# Antibody variants against an ABM domain-containing protein

The target is an ABM domain-containing protein from Pseudomonadaceae: MTTALTLIATINALPGHAEAVAAGLQRLVTATCAEPGCLQYALHRNKENSHQFVMIEQWRDAEALDQHRAAPHFVHFTNTFGERLAGIDLLPLQPLT

The starting antibody Fv, with each chain numbered sequentially: VH: EVQLVQSGAEVKKPGSSVKVSCKASGGTLSGYEISWVRQAPGQGLEWMGGIDLFFDKINYAQKFQGRVTITADESTSTAYMELSSLRSEDTAVYYCARSNLKNELDLHGIDSWGQGTLVTVSS VL: NFMLTQPHSVSESPGKTVTISCTRSSGSIRSYYIYWYQQRPGSAPTTVIYRNSKRPSGVPDRFSGSIDSSSNSASLTISGLKTEDEADYYCQSYEVINSDLVFGGGTKLTVL

Backbone model:
Amino acid sequence: MTTALTLIATINALPGHAEAVAAGLQRLVTATCAEPGCLQYALHRNKENSHQFVMIEQWRDAEALDQHRAAPHFVHFTNTFGERLAGIDLLPLQPLT
Amino acid sequence: EVQLVQSGAEVKKPGSSVKVSCKASGGTLSGYEISWVRQAPGQGLEWMGGIDLFFDKINYAQKFQGRVTITADESTSTAYMELSSLRSEDTAVYYCARSNLKNELDLHGIDSWGQGTLVTVSS
Amino acid sequence: NFMLTQPHSVSESPGKTVTISCTRSSGSIRSYYIYWYQQRPGSAPTTVIYRNSKRPSGVPDRFSGSIDSSSNSASLTISGLKTEDEADYYCQSYEVINSDLVFGGGTKLTVL
């Protein structure tokens, strides 16, 4: 049985890099939303920390997320911005409704 | 801070099985992948399989499919690898290795290695 | 499936610089990060480079990593070689389709 995945990704930009990272993430959203397995991919910025971004994500199943991680647009983002990030931290969620 | 502590060396006869344990001390397995990697004498590192405790998946290298069983007990923070139908070619040091699946920049990069468990298969 | 190819051995004198290559057989070297591990005889591996070029705390800055898209390879460079650098070195990446960790064949570094 495949089960939809719900998760939050927290993206922390290093000092001096927040605006470049924001622009890169916005382009990533556009390409990611076109993936067949993407059910939700919504970018947010923390109102209390301008260097922290949050992606609210839903994927059809674990294979869809694996395909996303190998997608050219995701690889391009990580190659371009990876050294300007402290990390991309995932929090998996269990729906209660 | 997290240490992976493996069970001790084993001497086994051909045709038997071995089960090696790997306990995470000072941490948890939840959200991590535990891989099993072996190294025959004078040889390189060979990935055998892993258990993904972020998505609850188990993957086996094709070469070992059918002979290896990987399990974990999250309540004791311990992973296990069992290799059956042992042959003399299975003589090797067996390592457990931990990857952080919660950080998409460090996916599948190993952040901690166990000390290794020598398994000797002799007639 | 792809392979990571390393030279079997390299050697160099103390104080000099050595570069160990890691060439990917198919698909881009940039598909996932490259990690480098040092293994001294009788010991478990330890990480010396993560995410292509970063050093863990405690790893000397004379260790560096790089990626070259044109040759589809990664490199570990060790400058100011010391006798304690004598070890086996492995590169590692990940194959998403098969969910496999992929190790290079390893390189024995001899410091003469």
């Amino acid at each position: 049985m495949t089960t939809a995945l719900t998760l939050i990704a927290t993206i922390n930009a290093l000092p001096g890099h927040a605006e470049a990272v924001a622009a890169g993430l916005q382009r990533l959203v556009t390409a990611t939303c076109a993936e067949p397995g993407c059910l939700q991919y919504a970018l947010h910025r923390n109102k209390e920390n301008s260097h922290q971004f949050v992606m609210i994500e839903q994927w059809r199943d674990a294979e869809a997320l694996d395909q996303h991680r190998a997608a050219p647009h995701f690889v391009h983002f990580t190659n371009t911005f990876g050294e300007r990030l402290a990390g991309i931290d995932l929090l998996p969620l269990q729906p209660l409704t | 801070e997290v240490q992976l502590v493996q069970s001790g060396a084993e001497v086994k006869k051909p045709g038997s099985s071995v089960k090696v344990s790997c306990k995470a001390s000072g941490g948890t397995l939840s959200g991590y992948e535990i891989s099993w990697v072996r190294q025959a004498p004078g040889q390189g590192l060979e990935w055998m399989g892993g258990i993904d405790l972020f998505f609850d998946k188990i993957n086996y290298a094709q070469k070992f499919q059918g002979r290896v069983t990987i399990t974990a007990d999250e309540s004791t923070s311990t992973a296990y690898m069992e290799l059956s139908s042992l042959r003399s070619e299975d003589t090797a040091v067996y390592y457990c290795a931990r990857s952080n699946l919660k950080n998409e920049l460090d996916l599948h990069g190993i952040d901690s290695w166990g000390q290794g468990t020598l398994v000797t298969v002799s007639s | 499936n792809f392979m990571l190819t390393q030279p079997h051995s390299v050697s160099e004198s103390p104080g000099k610089t050595v570069t160990i290559s890691c060439t990917r057989s198919s698909g881009s070297i940039r598909s996932y990060y490259i990690y480098w591990y040092q293994q001294r005889p009788g010991s478990a591996p330890t990480t010396v480079i993560y995410r292509n070029s970063k050093r863990p705390s405690g790893v000397p800055d004379r260790f560096s990593g790089s990626i070259d898209s044109s040759s589809n390879s990664a490199s570990l460079t060790i400058s100011g070689l010391k006798t304690e650098d004598e070890a086996d070195y492995y590169c590692q990446s990940y194959e998403v389709i098969n969910s496999d960790l992929v190790f290079g064949g390893g390189t024995k570094l001899t410091v003469l």

All structures and outcomes here are computed predictions, and none comes from an assay.

## 1. Heavy N103T

Problem: Heavy N103, in CDR-H3, hydrogen-bonds to the backbone of target I88. Can threonine, another small polar residue, stand in?

Solution: The variant ranks lower than the starting design, which remains the parent sequence. The model cannot place it reliably on the target. Threonine carries its polar group closer to the main chain and may fall short of the bond.

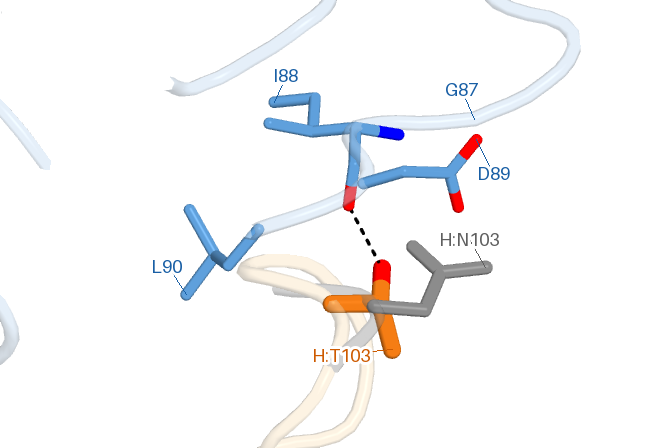
Heavy N103T, with the old side chain in gray, the new one in orange and target G87, I88, D89 and L90 in blue. Each close-up shows one of several predicted models, with close polar atoms joined by dashes; the text counts only contacts that most of the models share.

## 2. Light S53Y

Problem: Light S53, in CDR-L2, has no consistent contact with the target. What does a much larger tyrosine do here?

Solution: The edit is predicted to be harmless but brings no gain, and it is not kept. Tyrosine finds no regular partner either, which suggests that the position lies outside the interface.

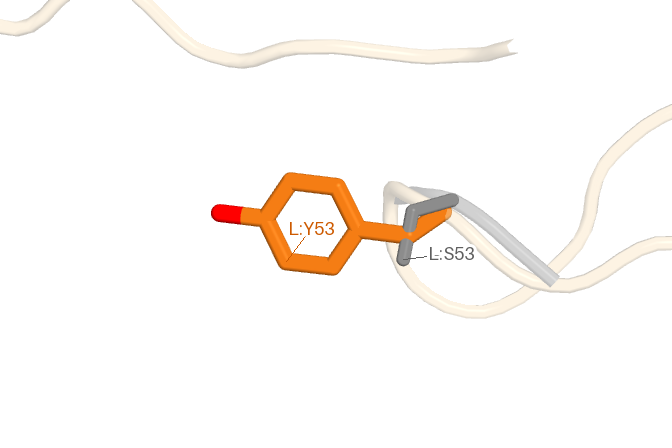
Light S53Y, with the old binder laid onto the new pose and no target residue near enough to draw.

## 3. Heavy F54Y/light S31D

Problem: Heavy F54, in CDR-H2, rests against target L90 and P92, while light S31, in CDR-L1, grazes target V75. What follows from adding a hydroxyl to one and a negative charge to the other?

Solution: The pair outperforms the parent sequence in silico, and both edits are carried forward. Heavy Y54 keeps target P92 but leaves L90, light D31 still only grazes target V75, and heavy E104 stops packing against target R69. These contacts do not explain the gain, and neither edit can be credited alone.

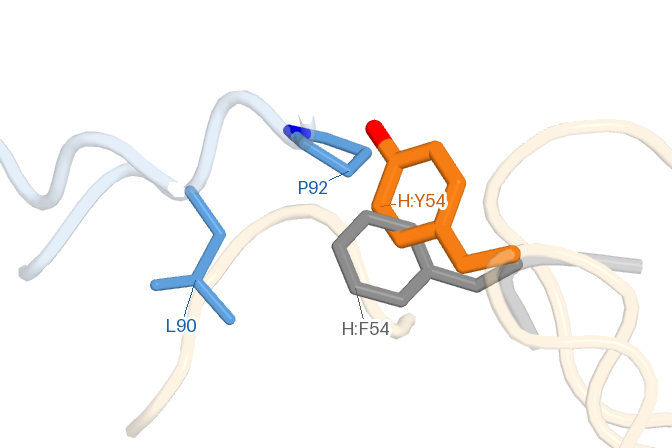
Heavy F54Y beside target L90 and P92.

## 4. Heavy K57W/light R30Y

Problem: Heavy K57, in CDR-H2, touches target A62 and forms salt bridges with target E63 and D66. Light R30 hydrogen-bonds through its backbone to target N79. How do aromatics fare in place of these positive residues?

Solution: The variant scores far below the parent sequence and has no dependable pose. Tryptophan cannot form the salt bridges, a plausible cost, though the light edit may contribute.

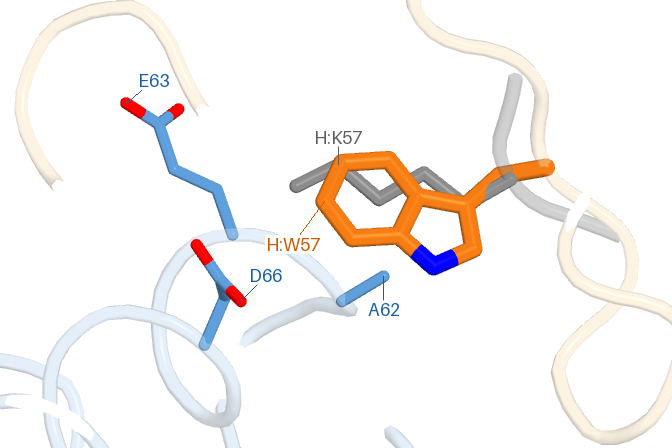
Heavy K57W with target A62, E63 and D66.

## 5. Heavy N103L

Problem: Leucine roughly matches the shape of heavy N103, whose amide bonds to the target I88 backbone. Is shape enough?

Solution: The predicted effect is strongly negative, and the antibody's placement becomes uncertain. Leucine's side chain cannot hydrogen-bond. Together with the threonine result, this suggests that the site needs both the polarity and the reach of asparagine.

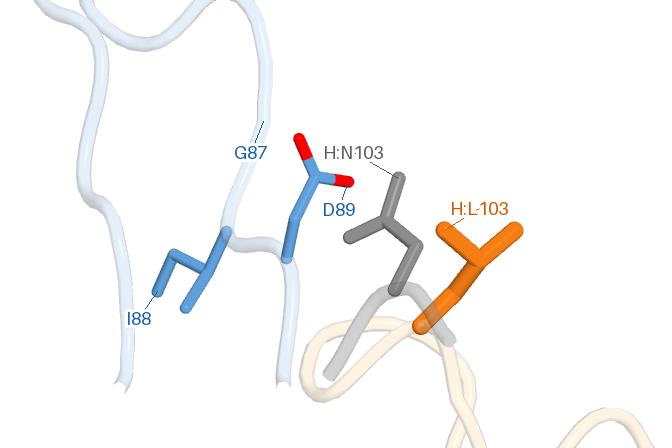
Heavy N103L near target G87, I88 and D89.

## 6. Heavy Y54K/L107Y

Problem: Heavy Y54 lies against target P92, and heavy L107, in CDR-H3, against target R69. What happens when the first loses a ring and the second gains one?

Solution: This variant ranks far lower. Heavy K54 contacts target L90 and P92 and bonds to the L90 backbone, while heavy Y107 stays on target R69. However, heavy K102 loses its backbone bond to target L90, and heavy L105 loses target G87. A disturbed CDR-H3 may be the cause, through either edit or both.

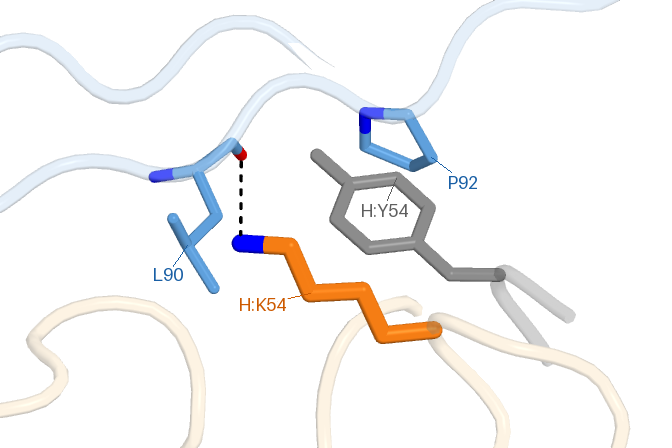
Heavy Y54K alongside target L90 and P92.

## 7. Light Y33F

Problem: Light Y33, in CDR-L1, only brushes target T78, N79 and G82. Does its hydroxyl matter?

Solution: The variant ranks about level with the parent sequence, so tyrosine stays. Phenylalanine settles against T78 and N79 on the target helix, and the hydroxyl appears to add little.

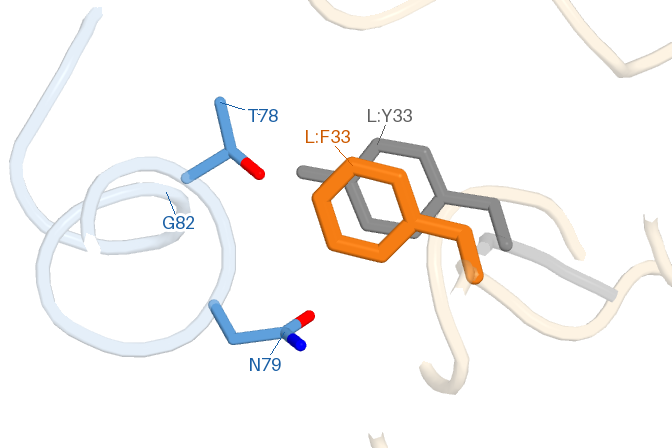
Light Y33F with target T78, N79 and G82.

## 8. Light Y33H

Problem: Given the same glancing contacts of light Y33, how does a smaller, more polar ring compare?

Solution: Histidine underperforms in silico. Yet it touches target V75 and hydrogen-bonds to target T78 and N79, and the heavy chain gains contacts too. The contacts do not account for the drop, although burying a polar ring may cost more than its bonds repay.

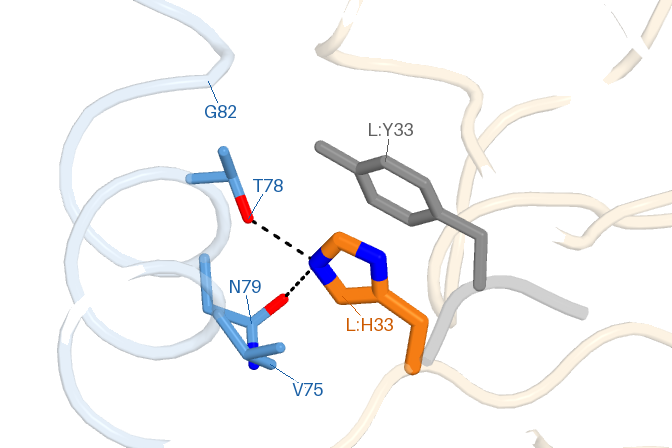
Light Y33H among target V75, T78, N79 and G82.

## 9. Heavy L105I

Problem: Heavy L105, in CDR-H3, nestles against target T78, G87 and I88. Is its isomer interchangeable with it?

Solution: Isoleucine is predicted to be very harmful, and no trustworthy pose emerges. Both residues are hydrophobic, so shape is the likely issue. A branch next to the backbone may not fit where the target's helix and strand meet.

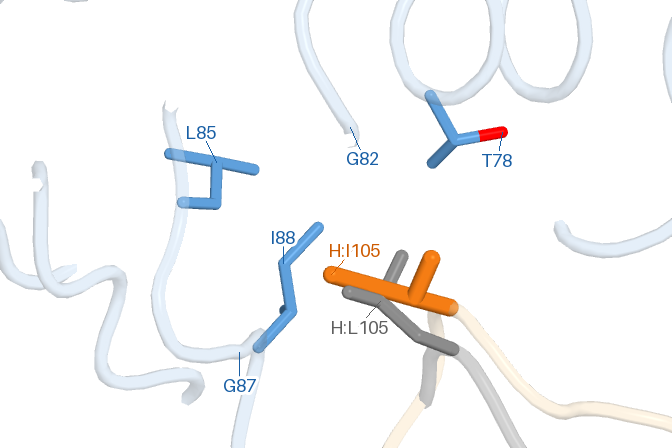
Heavy L105I with target T78, G82, L85, G87 and I88.

## 10. Heavy Y54I

Problem: Heavy Y54 leans on target P92. Does that contact require an aromatic ring?

Solution: The predicted effect is neutral, and the parent sequence is unchanged. Isoleucine also reaches target P92, so a nonpolar surface seems sufficient in this background.

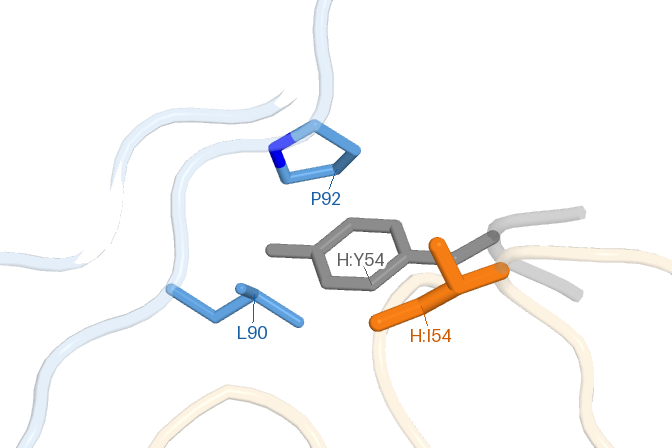
Heavy Y54I next to target L90 and P92.

## 11. Heavy K57R/L105G

Problem: Heavy K57 pairs with target E63 and D66, and heavy L105 sits against target T78, G87 and I88. What if the first keeps its charge while the second gives up its side chain?

Solution: The variant scores far below the parent sequence, with a pose too uncertain to read. Glycine removes packing and loosens the loop, which would fit the sensitivity seen with heavy L105I. Arginine is not tested alone, so its share is unknown.

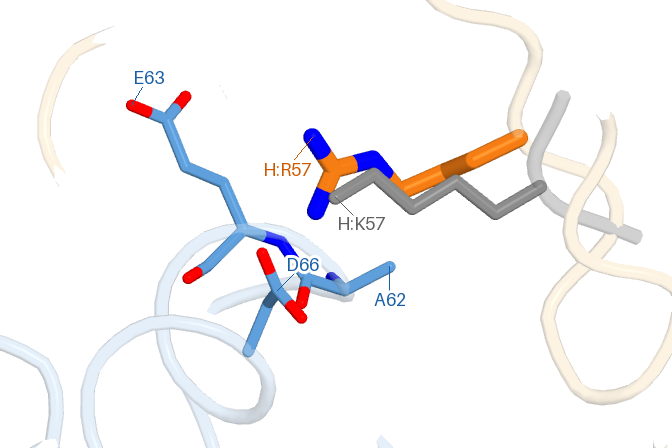
Heavy K57R near target A62, E63 and D66.

## 12. Heavy F55M

Problem: Heavy F55, in CDR-H2, covers a hydrophobic patch made of target L5, L65 and P92. How does flexible methionine serve there?

Solution: It ranks lower. Methionine keeps target L5 and L65 and adds A62, but loses P92. The broad, rigid ring probably spans this patch better than a thin chain does.

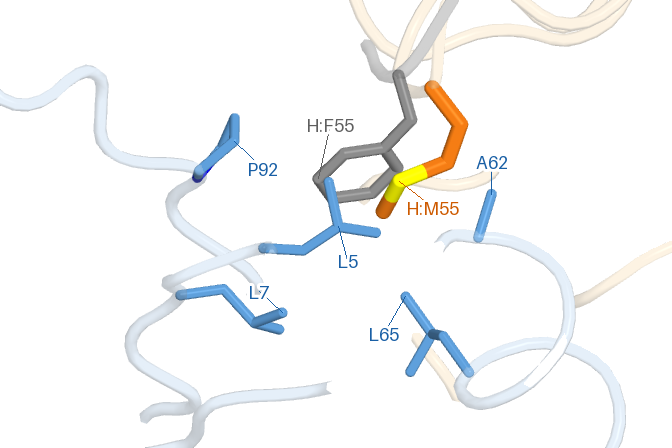
Heavy F55M with target L5, L7, A62, L65 and P92.

## 13. Heavy L107R

Problem: Heavy L107 rests on target R69. What comes of placing one arginine beside another?

Solution: The edit is predicted to be helpful and joins the parent sequence. Heavy R107 lies against target R69 despite their like charges. Heavy Y54 gains a hydrogen bond to the target L90 backbone, and heavy Y54 and F55 both now touch that residue, while F55 leaves target L5 and P92. Arginines can stack, and the gain may reflect this or the shifted CDR-H2 contacts.

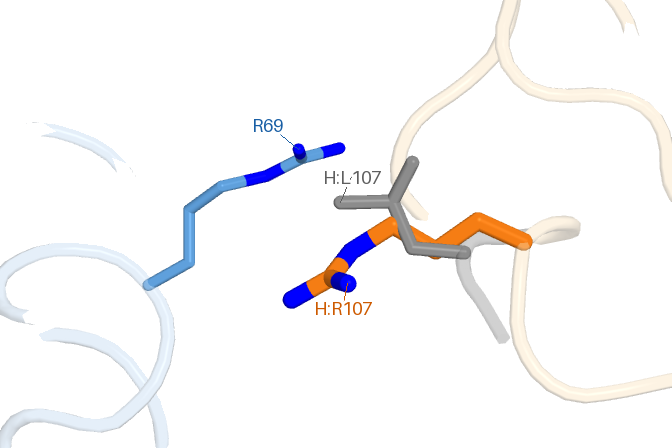
Heavy L107R beside target R69.

## 14. Heavy L101V

Problem: Heavy L101, in CDR-H3, makes only marginal contact with target L90. Does shortening it to valine make a difference?

Solution: The variant scores above the parent sequence and replaces it. Valine is just as marginal a contact, but heavy F55 gains target L7 and P92. The benefit is probably indirect, perhaps through the way neighbouring loops settle.

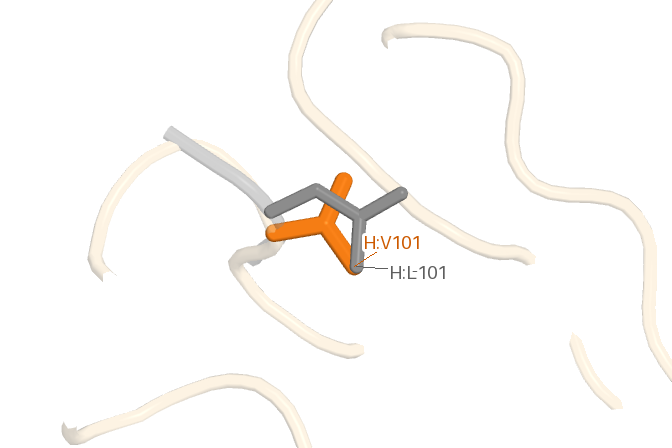
Heavy L101V, with no target residue close enough to show.

## 15. Heavy E104D

Problem: Heavy E104, in CDR-H3, forms a salt bridge with target R69, touches target F74 and I88, and bonds backbone to backbone with I88. Can a shorter acid do the same job?

Solution: Aspartate underperforms in silico by a wide margin. It retains all these interactions and even adds target L90, so the contacts leave the result unexplained. One possibility is that the shorter chain reaches target R69 only under strain.

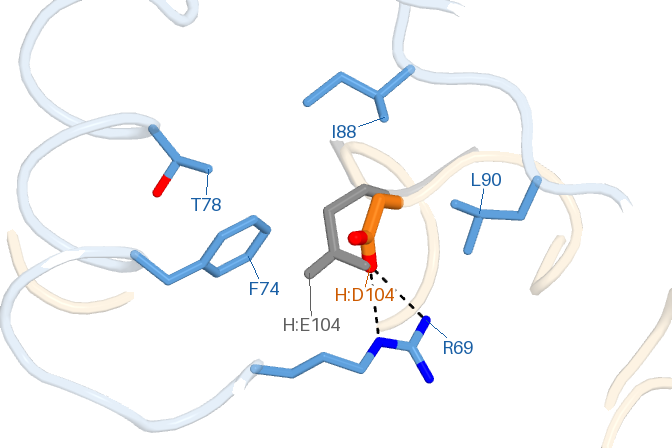
Heavy E104D with target R69, F74, T78, I88 and L90.

## 16. Heavy K57F

Problem: In the current parent sequence, heavy K57 forms a salt bridge with target D66. How does an uncharged ring compare?

Solution: The predicted effect is negative. Phenylalanine lies against target D66 but cannot balance its charge. The lost salt bridge is the likely cost, in keeping with the variant containing heavy K57W.

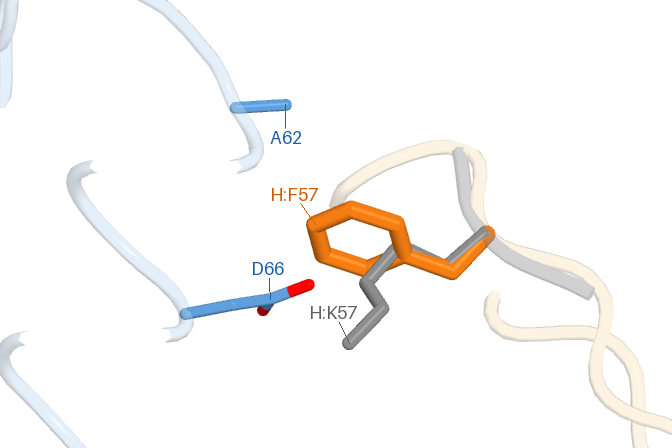
Heavy K57F near target A62 and D66.

## 17. Heavy Y54I/N103F

Problem: Heavy Y54 now contacts target L90 and P92 and bonds to the L90 backbone, while heavy N103 bonds to the target I88 backbone. What if both become nonpolar?

Solution: The variant ranks far lower. Heavy I54 keeps only target P92, heavy F103 rests on target D89, and both hydrogen bonds disappear. Earlier results cast suspicion on heavy N103F. However, heavy Y54I looks harmless only in a parent sequence whose tyrosine lacks that bond, so it may also cost something here.

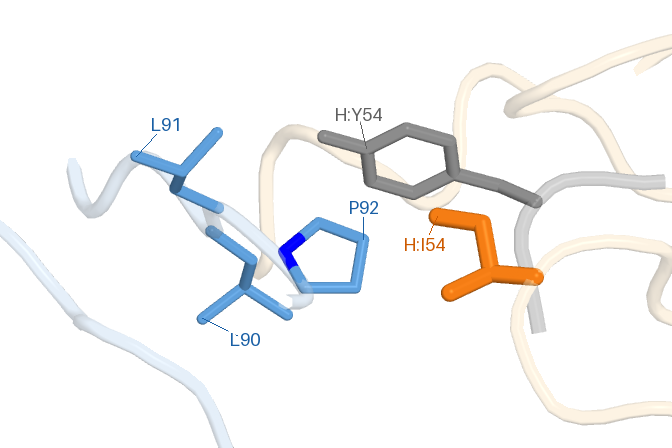
Heavy Y54I with target L90, L91 and P92.

## What the predictions favor

The best design is variant 14, which carries heavy F54Y/L101V/L107R and light S31D. It ranks far higher than the start, and its interface is predicted with confidence.

Its sequence: VH: EVQLVQSGAEVKKPGSSVKVSCKASGGTLSGYEISWVRQAPGQGLEWMGGIDLYFDKINYAQKFQGRVTITADESTSTAYMELSSLRSEDTAVYYCARSNVKNELDRHGIDSWGQGTLVTVSS VL: NFMLTQPHSVSESPGKTVTISCTRSSGSIRDYYIYWYQQRPGSAPTTVIYRNSKRPSGVPDRFSGSIDSSSNSASLTISGLKTEDEADYYCQSYEVINSDLVFGGGTKLTVL

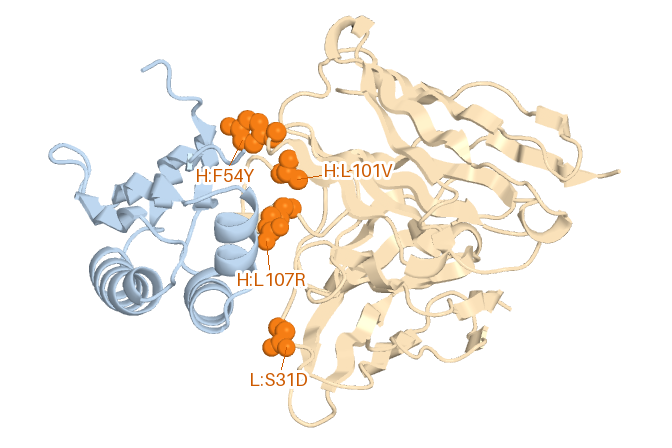
The final complex, with the target in pale blue, the binder in pale orange and side chains that differ from the start as orange spheres.

The predictions favor a CDR-H3 that runs along the target strand, with heavy K102 and E104 bonding backbone to backbone with target L90 and I88. Side-chain preferences here look narrow: asparagine at heavy 103 for the target I88 backbone, glutamate at heavy 104 for target R69 and F74, and leucine at heavy 105 for target T78, L85, G87 and I88.

In CDR-H2, they favor phenylalanine at heavy 55 on the hydrophobic patch and lysine at heavy 57 opposite target D66. Tyrosine suits heavy 54 beside target L90 and P92, although isoleucine matches it in one background. Arginine at heavy 107 and valine at heavy 101 each rank above leucine, possibly through indirect effects. Light R30, Y32, K54 and V96 complete the modelled interface at target N79, V75, E83 and A70, respectively, but no variant isolates their preferences.

The predictions argue against replacing heavy N103, shortening heavy E104, reshaping heavy L105, or placing methionine at heavy 55, an aromatic at heavy 57 or histidine at light 33. Along the target strand, even a conservative edit can carry a large predicted cost.